# A nanobody against the helical face of a stress-responsive barrel domain

A phenylalanine, set among small aliphatic side chains with acidic residues to one side, is the most distinctive feature of this helical surface. It belongs to our target, a stress-responsive A/B barrel domain from Gammaproteobacteria.

Target sequence: MMKHIVLLQFKESLTAQEIKEAFILLEGLGKTIPQIKSFKCGKYDSNEGMNHGFEYGFEIEFDNAEDRDIYLFHPDHVAVAGKVIPLLKNGTDSLMAFDYDPTKGL

The binder is a nanobody, numbered sequentially along its chain.

Starting design: QVQLQESGGGLVQAGGSLRLSCAASGNILVEVDQGWYRQAPGKEREFVAGITKQPHFTYADSVKGRFTISRDNAKNTVYLQMNSLKPEDTAVYYCAVITWTRARVTYTIHYWGQGTQVTVSS

Predicted complex (target, then binder):
Amino acid sequence: MMKHIVLLQFKESLTAQEIKEAFILLEGLGKTIPQIKSFKCGKYDSNEGMNHGFEYGFEIEFDNAEDRDIYLFHPDHVAVAGKVIPLLKNGTDSLMAFDYDPTKGL
Amino acid sequence: QVQLQESGGGLVQAGGSLRLSCAASGNILVEVDQGWYRQAPGKEREFVAGITKQPHFTYADSVKGRFTISRDNAKNTVYLQMNSLKPEDTAVYYCAVITWTRARVTYTIHYWGQGTQVTVSS
């Protein structure tokens, strides 16, 4: 199993509707990329405030690292990434990716 | 701006081999991922093979074990060795540059070559 966790910091000028549309594009990848087993997303929801400005995130579950890599190279993913990254405050500095196998532990 | 030029396509009989080349020129991007994609008539463009900076290699299931991607950094050229070709491999093959840099430049696969035709006869 492979978890792909992404945290995003959008430009302050974006509306909630524009952010929602970006996540609709990301969720839509599951319709054309069979390696995507699960997609979930949401907004930061904690009074701790320790998110460093990353107010939104999503996670994708894959069967393995190879399927995650097929997703990363998939033309539909590359196209959606090309639409989403320009919406971020500081390009890829406003994107944090964390991938791990939750069944392996340490 | 990067320009990509594919070559090495052609007509080959089923079971045969071809080697595609993708030469990059212009403002060569450092730390990029590169890939091969293909599009058959009436179908969507699909991923074939990819190589990352490290390198790390990724293949579509339909070509695994038959195709090999490689890179010559001195020539800024990526290759696709295609063995055991099948009629289903008939398509226009495109190379692409994918940037995942930390820069604020638009990170897209918009650096496509013009494509090279591969036709596999039965």

All structures and effects here come from comparing computed models of the complex, and none is measured. The starting design has no reliably predicted placement on the target, and each round mutates the best design so far.

## The three CDR loops

Round 1 combines D33Y in CDR1 with A103V, T106D and Y107H in CDR3. Binding-wise, the variant is predicted to be impaired. An acid leaves CDR1 and another appears in CDR3, but neither design docks convincingly, so there are no contacts to explain the loss.

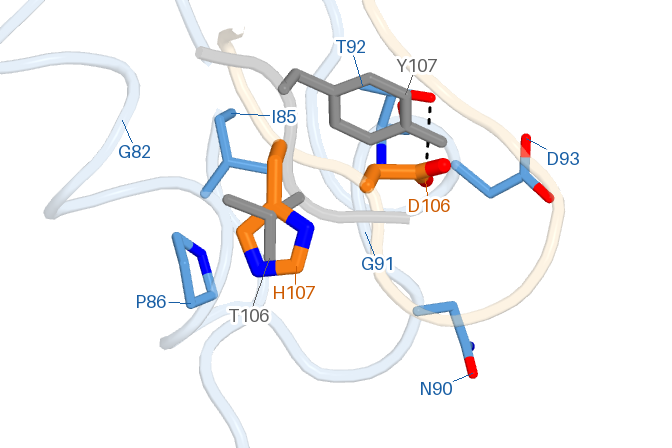
Binder mutations Y107H and T106D near target Gly82, Ile85, Pro86 and Asn90 to Asp93, with old side chains gray, new ones orange and target residues blue. These views use one predicted model apiece and draw its polar contacts as dashes; the text follows the consensus of the predictions, so the two can differ.

Round 2 makes G50Y and T58H in CDR2, with W100Q and A103S in CDR3. Relative to the best design so far, these weaken the modelled association. CDR2 gains rings while CDR3 loses its large indole, and the placement stays uncertain.

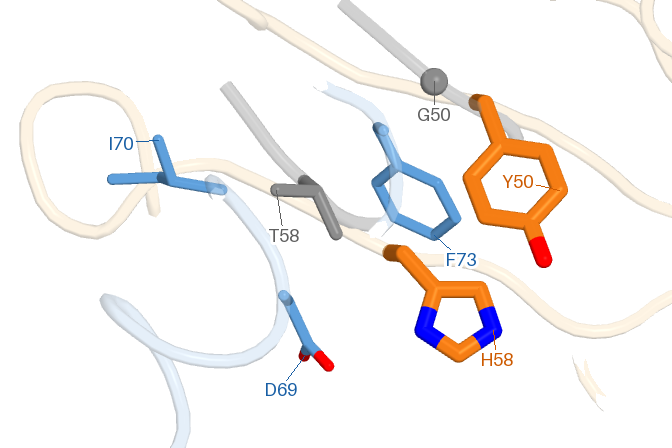
T58H and G50Y beside target Asp69, Ile70 and Phe73.

Round 3 tries D33Y, G50Y, I98L and Y107N, after which the binder is expected to bind less tightly. Tyrosines are common in antibody binding sites, but adding them to CDR1 and CDR2 while altering CDR3 yields no dependable pose.

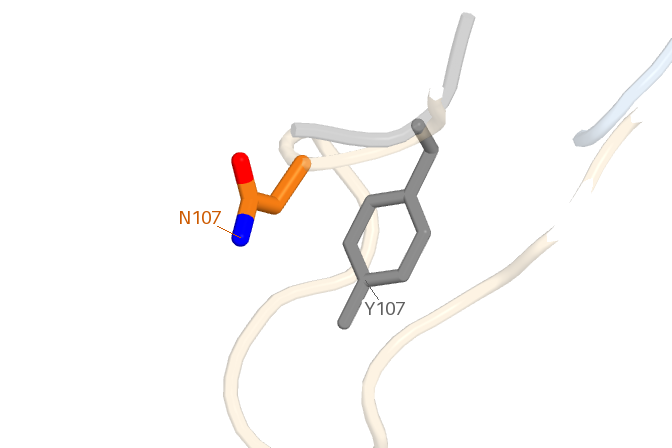
Y107N, with the old binder laid onto the new pose and no target residue close enough to draw.

Round 4 stays within CDR3, with I98G, R102L, A103P and Y107F. The computed verdict is detrimental. Glycine tends to loosen a backbone and proline to restrain it, so the loop may change shape, though without a settled interface we cannot single out a cause.

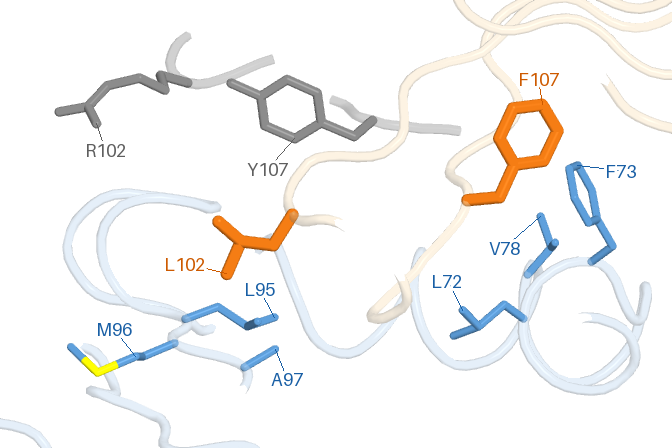
Y107F and R102L, with the old binder laid onto the new pose, near target Leu72, Phe73, Val78 and Leu95 to Ala97.

## CDR2 and its neighbours

Round 5 makes T58Y alone, and the binder is predicted to hold the target more loosely. A small hydroxyl-bearing side chain in CDR2 becomes a long aromatic one, and the nanobody still finds no definite seat.

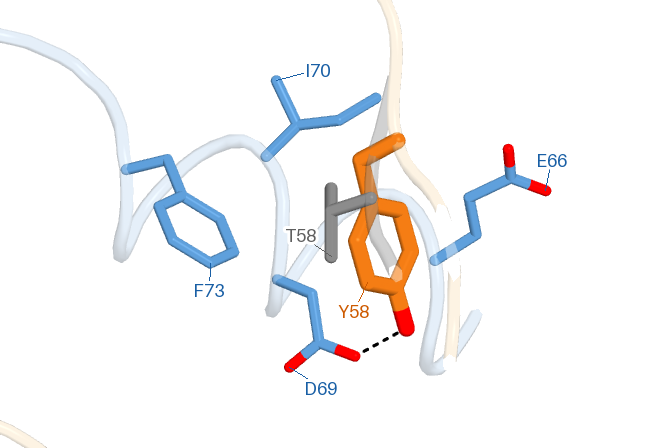
T58Y beside target Glu66, Asp69, Ile70 and Phe73.

Round 6 brings together D33Y, T52Y, R102F and Y107N. Predicted binding is impaired. Every CDR receives a new ring and two charges disappear, yet this more aromatic surface produces no trustworthy contacts.

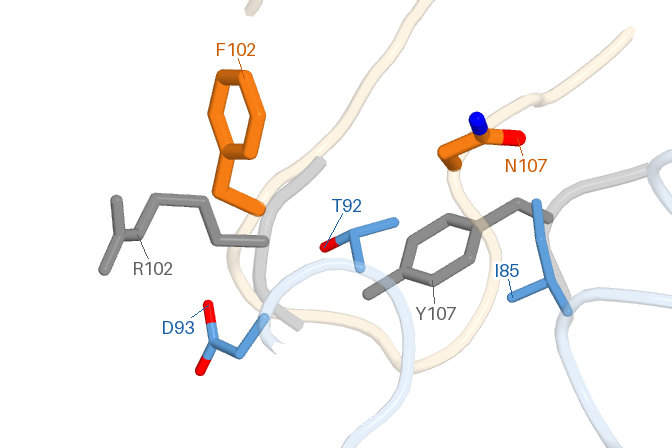
Y107N and R102F near target Ile85, Thr92 and Asp93.

Round 7 introduces I51Y, which weakens the computed association. This isoleucine at the start of CDR2 usually faces into the nanobody fold, where tyrosine might fit poorly. That is only an inference, since the complex remains ill defined.

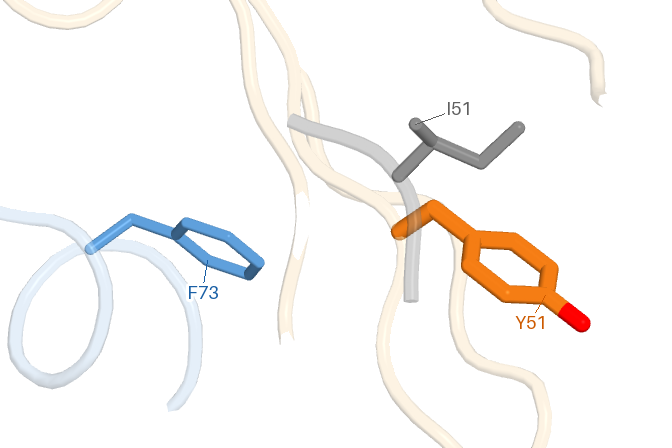
I51Y near target Phe73.

Round 8 makes Q34R at the end of CDR1, and the binder is expected to bind less tightly. A neutral amide gives way to a longer, positively charged side chain, with no reliable pose to show whether it finds a partner.

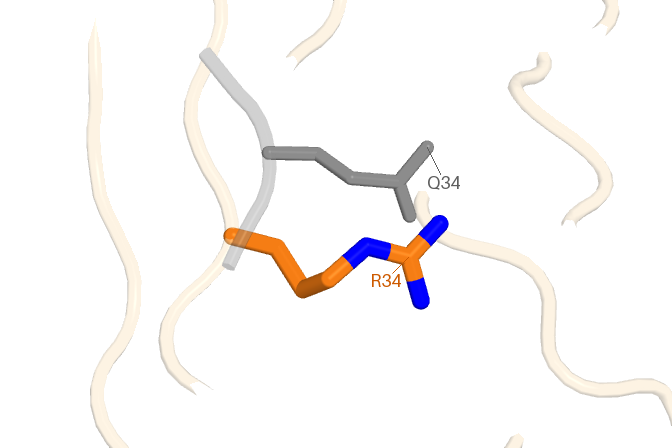
Q34R, with no target residue close enough to draw.

Round 9 tests Y59E in CDR2, and the modelled effect is detrimental. The binder trades a ring for a carboxylate, but the docking is again too uncertain to say why this hurts. The starting design remains the best so far.

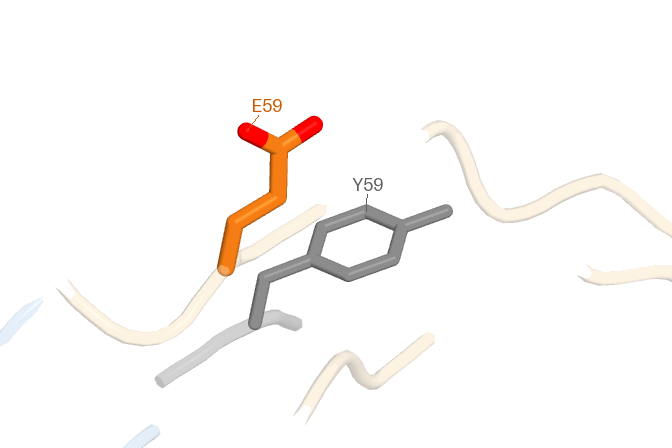
Y59E, with no target residue close enough to draw.

## The base of CDR3 and the helical face

Round 10 makes H110M near the end of CDR3, and the binder is predicted to hold the target far more tightly. With histidine there was no credible pose; now there is one, with the binder's Met110 resting on target Pro75 and Val78. Neither side chain offers a hydrogen bond, so a flexible, nonpolar methionine plausibly suits them better than a polar imidazole. H110M is carried forward.

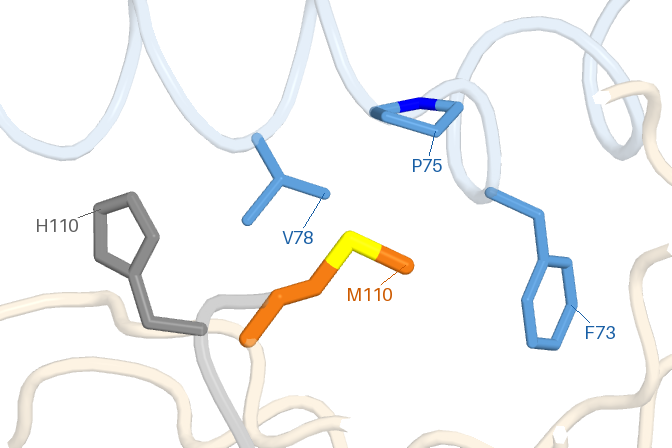
H110M, with the old binder laid onto the new pose, beside target Phe73, Pro75 and Val78.

Round 11 tries T58V, which leaves predicted binding essentially unchanged. The binder's Thr58 hydrogen-bonds to target Asp69 and lies against Asp69 and Ile70. Valine, similar in shape, gives up the bond, keeps the packing and adds target Phe73.

Elsewhere, the binder's Arg102 gains a salt bridge to target Asp93, while its Trp100 leaves target His77 and its Met110 and Trp112 leave target Pro75. Gains and losses seem to cancel, and the mutation is not kept.

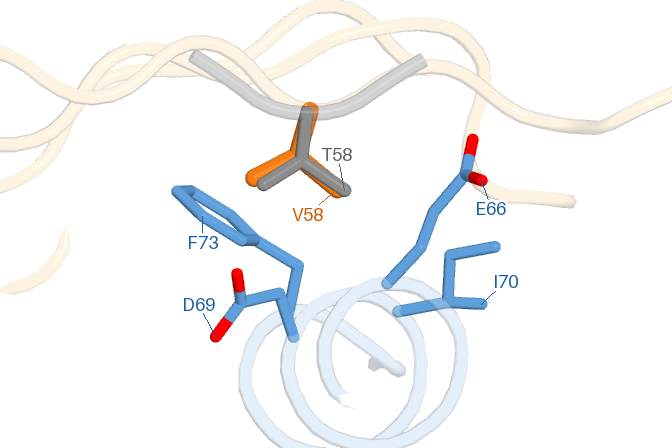
T58V beside target Glu66, Asp69, Ile70 and Phe73.

Round 12 combines D33G, T58Y, I98F and T101I. Relative to the best design so far, these greatly weaken the modelled association, and the defined pose is lost. All four original binder residues touch the target: Asp33 meets Phe73, Thr58 meets Asp69 and Ile70, and Ile98 meets Phe73 and Val78. The binder's Thr101 sits against target Ile85 and Thr92, with a backbone hydrogen bond to the latter. Stripping one side chain and enlarging the others probably spoils the fit, though we cannot apportion the blame.

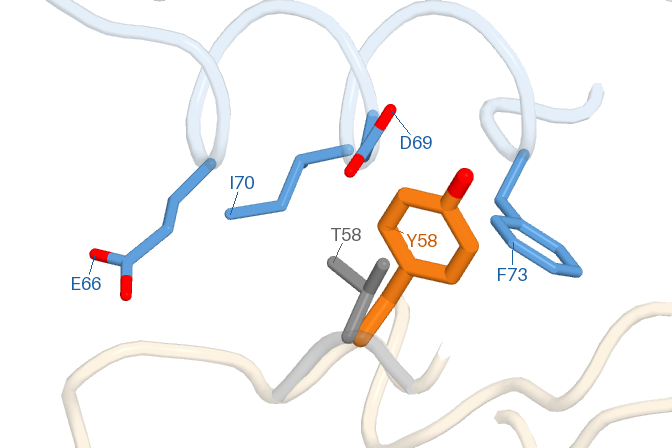
T58Y, with the variant laid onto the earlier design's pose, beside target Glu66, Asp69, Ile70 and Phe73.

Round 13 joins T58V with Y107T, T108L and I109L, and the binder is expected to bind more tightly. Its Val58 again exchanges the hydrogen bond to target Asp69 for contact with Phe73. In CDR3, Ile109 only grazed target Val78, whereas Leu109 settles against Val78, Ala81 and Gly82, whose small size leaves room for a side chain to approach the helix.

Binder position 107 has no persistent contact before or after, position 108 loses its glancing ones, and Thr101 loses its backbone bond to target Thr92. Since T58V alone was neutral, the leucine at 109 is an attractive explanation, but this round does not isolate it. All four mutations are carried forward.

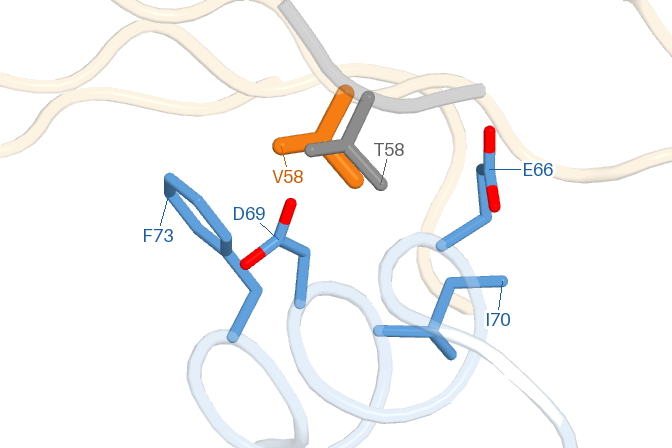
T58V, shown with target Glu66, Asp69, Ile70 and Phe73.

## Around target Val78 and Phe73

Round 14 makes L109D, and the computed verdict is detrimental. The binder's leucine covered target Val78, Ala81 and Gly82, while aspartate keeps no lasting contact. A short, charged side chain probably prefers water to a patch that offers it no countercharge.

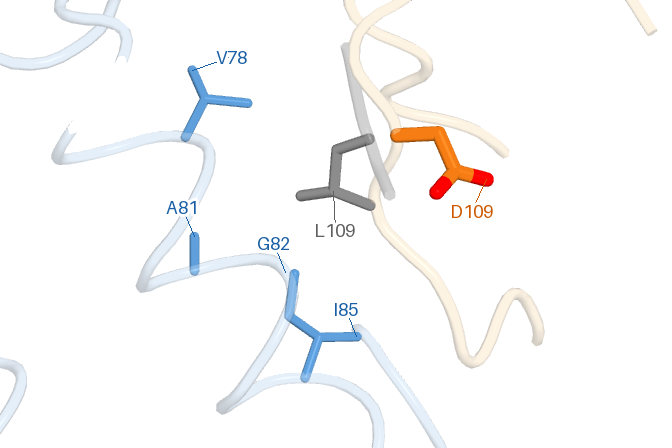
L109D beside target Val78, Ala81, Gly82 and Ile85.

Round 15 makes I98V, and the binder is predicted to hold on far more loosely. Its Ile98 spans target Phe73 and Val78, but valine, one carbon shorter, reaches only Val78. So large a cost for so conservative a mutation suggests that reaching the ring matters a great deal.

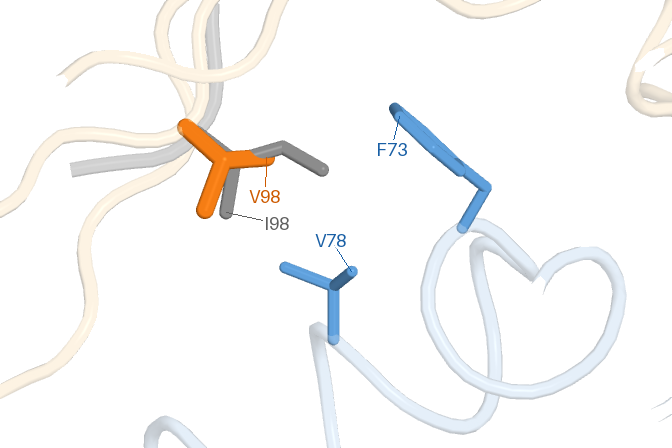
I98V beside target Phe73 and Val78.

Round 16 combines D33I, I51V, R104N and T106I. Predicted binding is severely impaired, and the placement becomes unreliable. Beforehand, the binder's Asp33 lay against target Phe73 and its Arg104 against target Gly91, while its Ile51 and Thr106 only brushed target Phe73 and Pro86, respectively. Isoleucine at 33 might seem a natural partner for an aromatic ring, but with four simultaneous mutations we cannot tell which causes the loss.

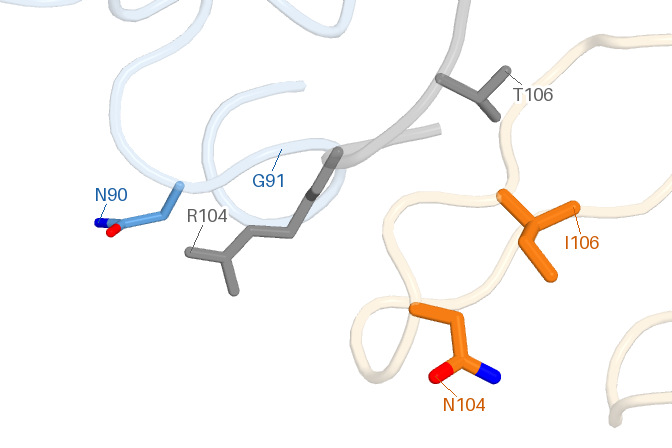
R104N and T106I, with the variant laid onto the earlier design's pose, near target Asn90 and Gly91.

Round 17 tries I51R, I98V, R104N and L109V, which together weaken the modelled association. The binder's Val98 again misses target Phe73, its Val109 only skims Val78, and its Asn104 loses the contact arginine made with Gly91. Its Arg51 grazes target Phe73 much as isoleucine did. Shorter side chains appear to leave the surface less well covered, although the contacts do not explain why the loss is milder than with I98V alone.

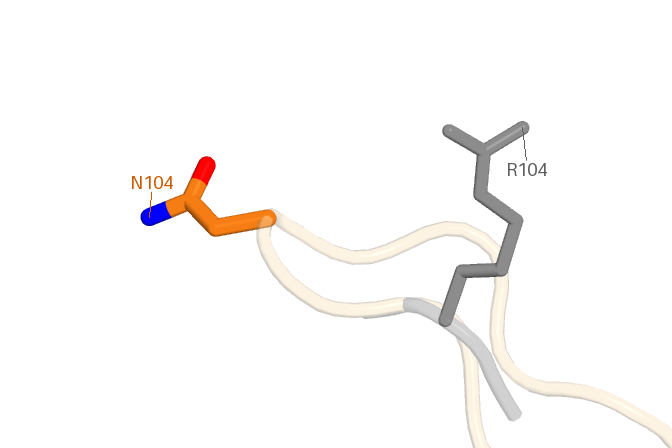
R104N, with the old binder laid onto the new pose and no target residue close enough to draw.

Round 18 makes D33R in CDR1, and the binder is expected to bind more tightly. Like aspartate, arginine lies against target Phe73, but it also hydrogen-bonds to the backbone of target Leu72. Its length and its donor groups probably let it reach a carbonyl that aspartate cannot use. The binder's Trp100 also gains packing against target Ile85 and Thr92, while its Asp61 comes close to the like charge of target Glu66. D33R is kept.

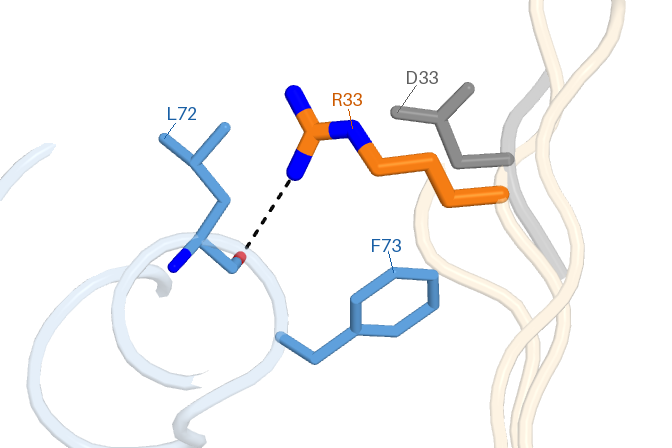
D33R beside target Leu72 and Phe73.

## The assembled interface

The best design overall carries D33R, T58V, Y107T, T108L, I109L and H110M. It has a confidently modelled interface and is predicted to bind far better than the starting design.

Final design: QVQLQESGGGLVQAGGSLRLSCAASGNILVEVRQGWYRQAPGKEREFVAGITKQPHFVYADSVKGRFTISRDNAKNTVYLQMNSLKPEDTAVYYCAVITWTRARVTTLLMYWGQGTQVTVSS

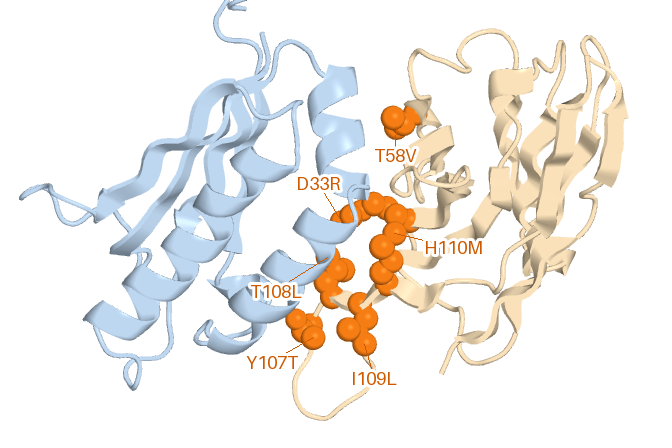
The whole final complex, with the target pale blue, the binder pale orange and side chains that differ from the start as orange spheres.

## What this target wants

The predictions favor a largely nonpolar cradle around target Phe73, formed by the binder's Arg33, Phe47, Thr52, Val58 and Ile98. Position 98 needs enough reach to touch both target Phe73 and Val78. Position 33 benefits from a long hydrogen-bond donor, and position 58 accepts a compact threonine or valine. The binder's Tyr37 adds a hydrogen bond to the backbone of target Phe73.

On target Pro75 and Val78, the models favor hydrophobic cover, above all methionine at binder position 110, with Tyr37 and Trp112 on the proline and Leu108 on the valine. Leucine is preferred to aspartate at binder position 109, although it is not among the final model's contacts, so CDR3 packing may shift between designs.

Further along, the binder's Trp100 covers target Ile85 and Thr92, its Val105 and Thr107 meet Pro86, and Thr107 hydrogen-bonds to the backbone of Gly82. At the acidic edge, the binder's Lys64 pairs with target Glu66, with the binder's Asp61 an untested possible source of repulsion.

The predictions argue against shortening binder position 98, putting an acid at 109 or returning to histidine at 110. Nor do they reward the sets of added aromatic residues tried here. They favor aliphatic side chains of the right length, with polar groups where a partner is within reach.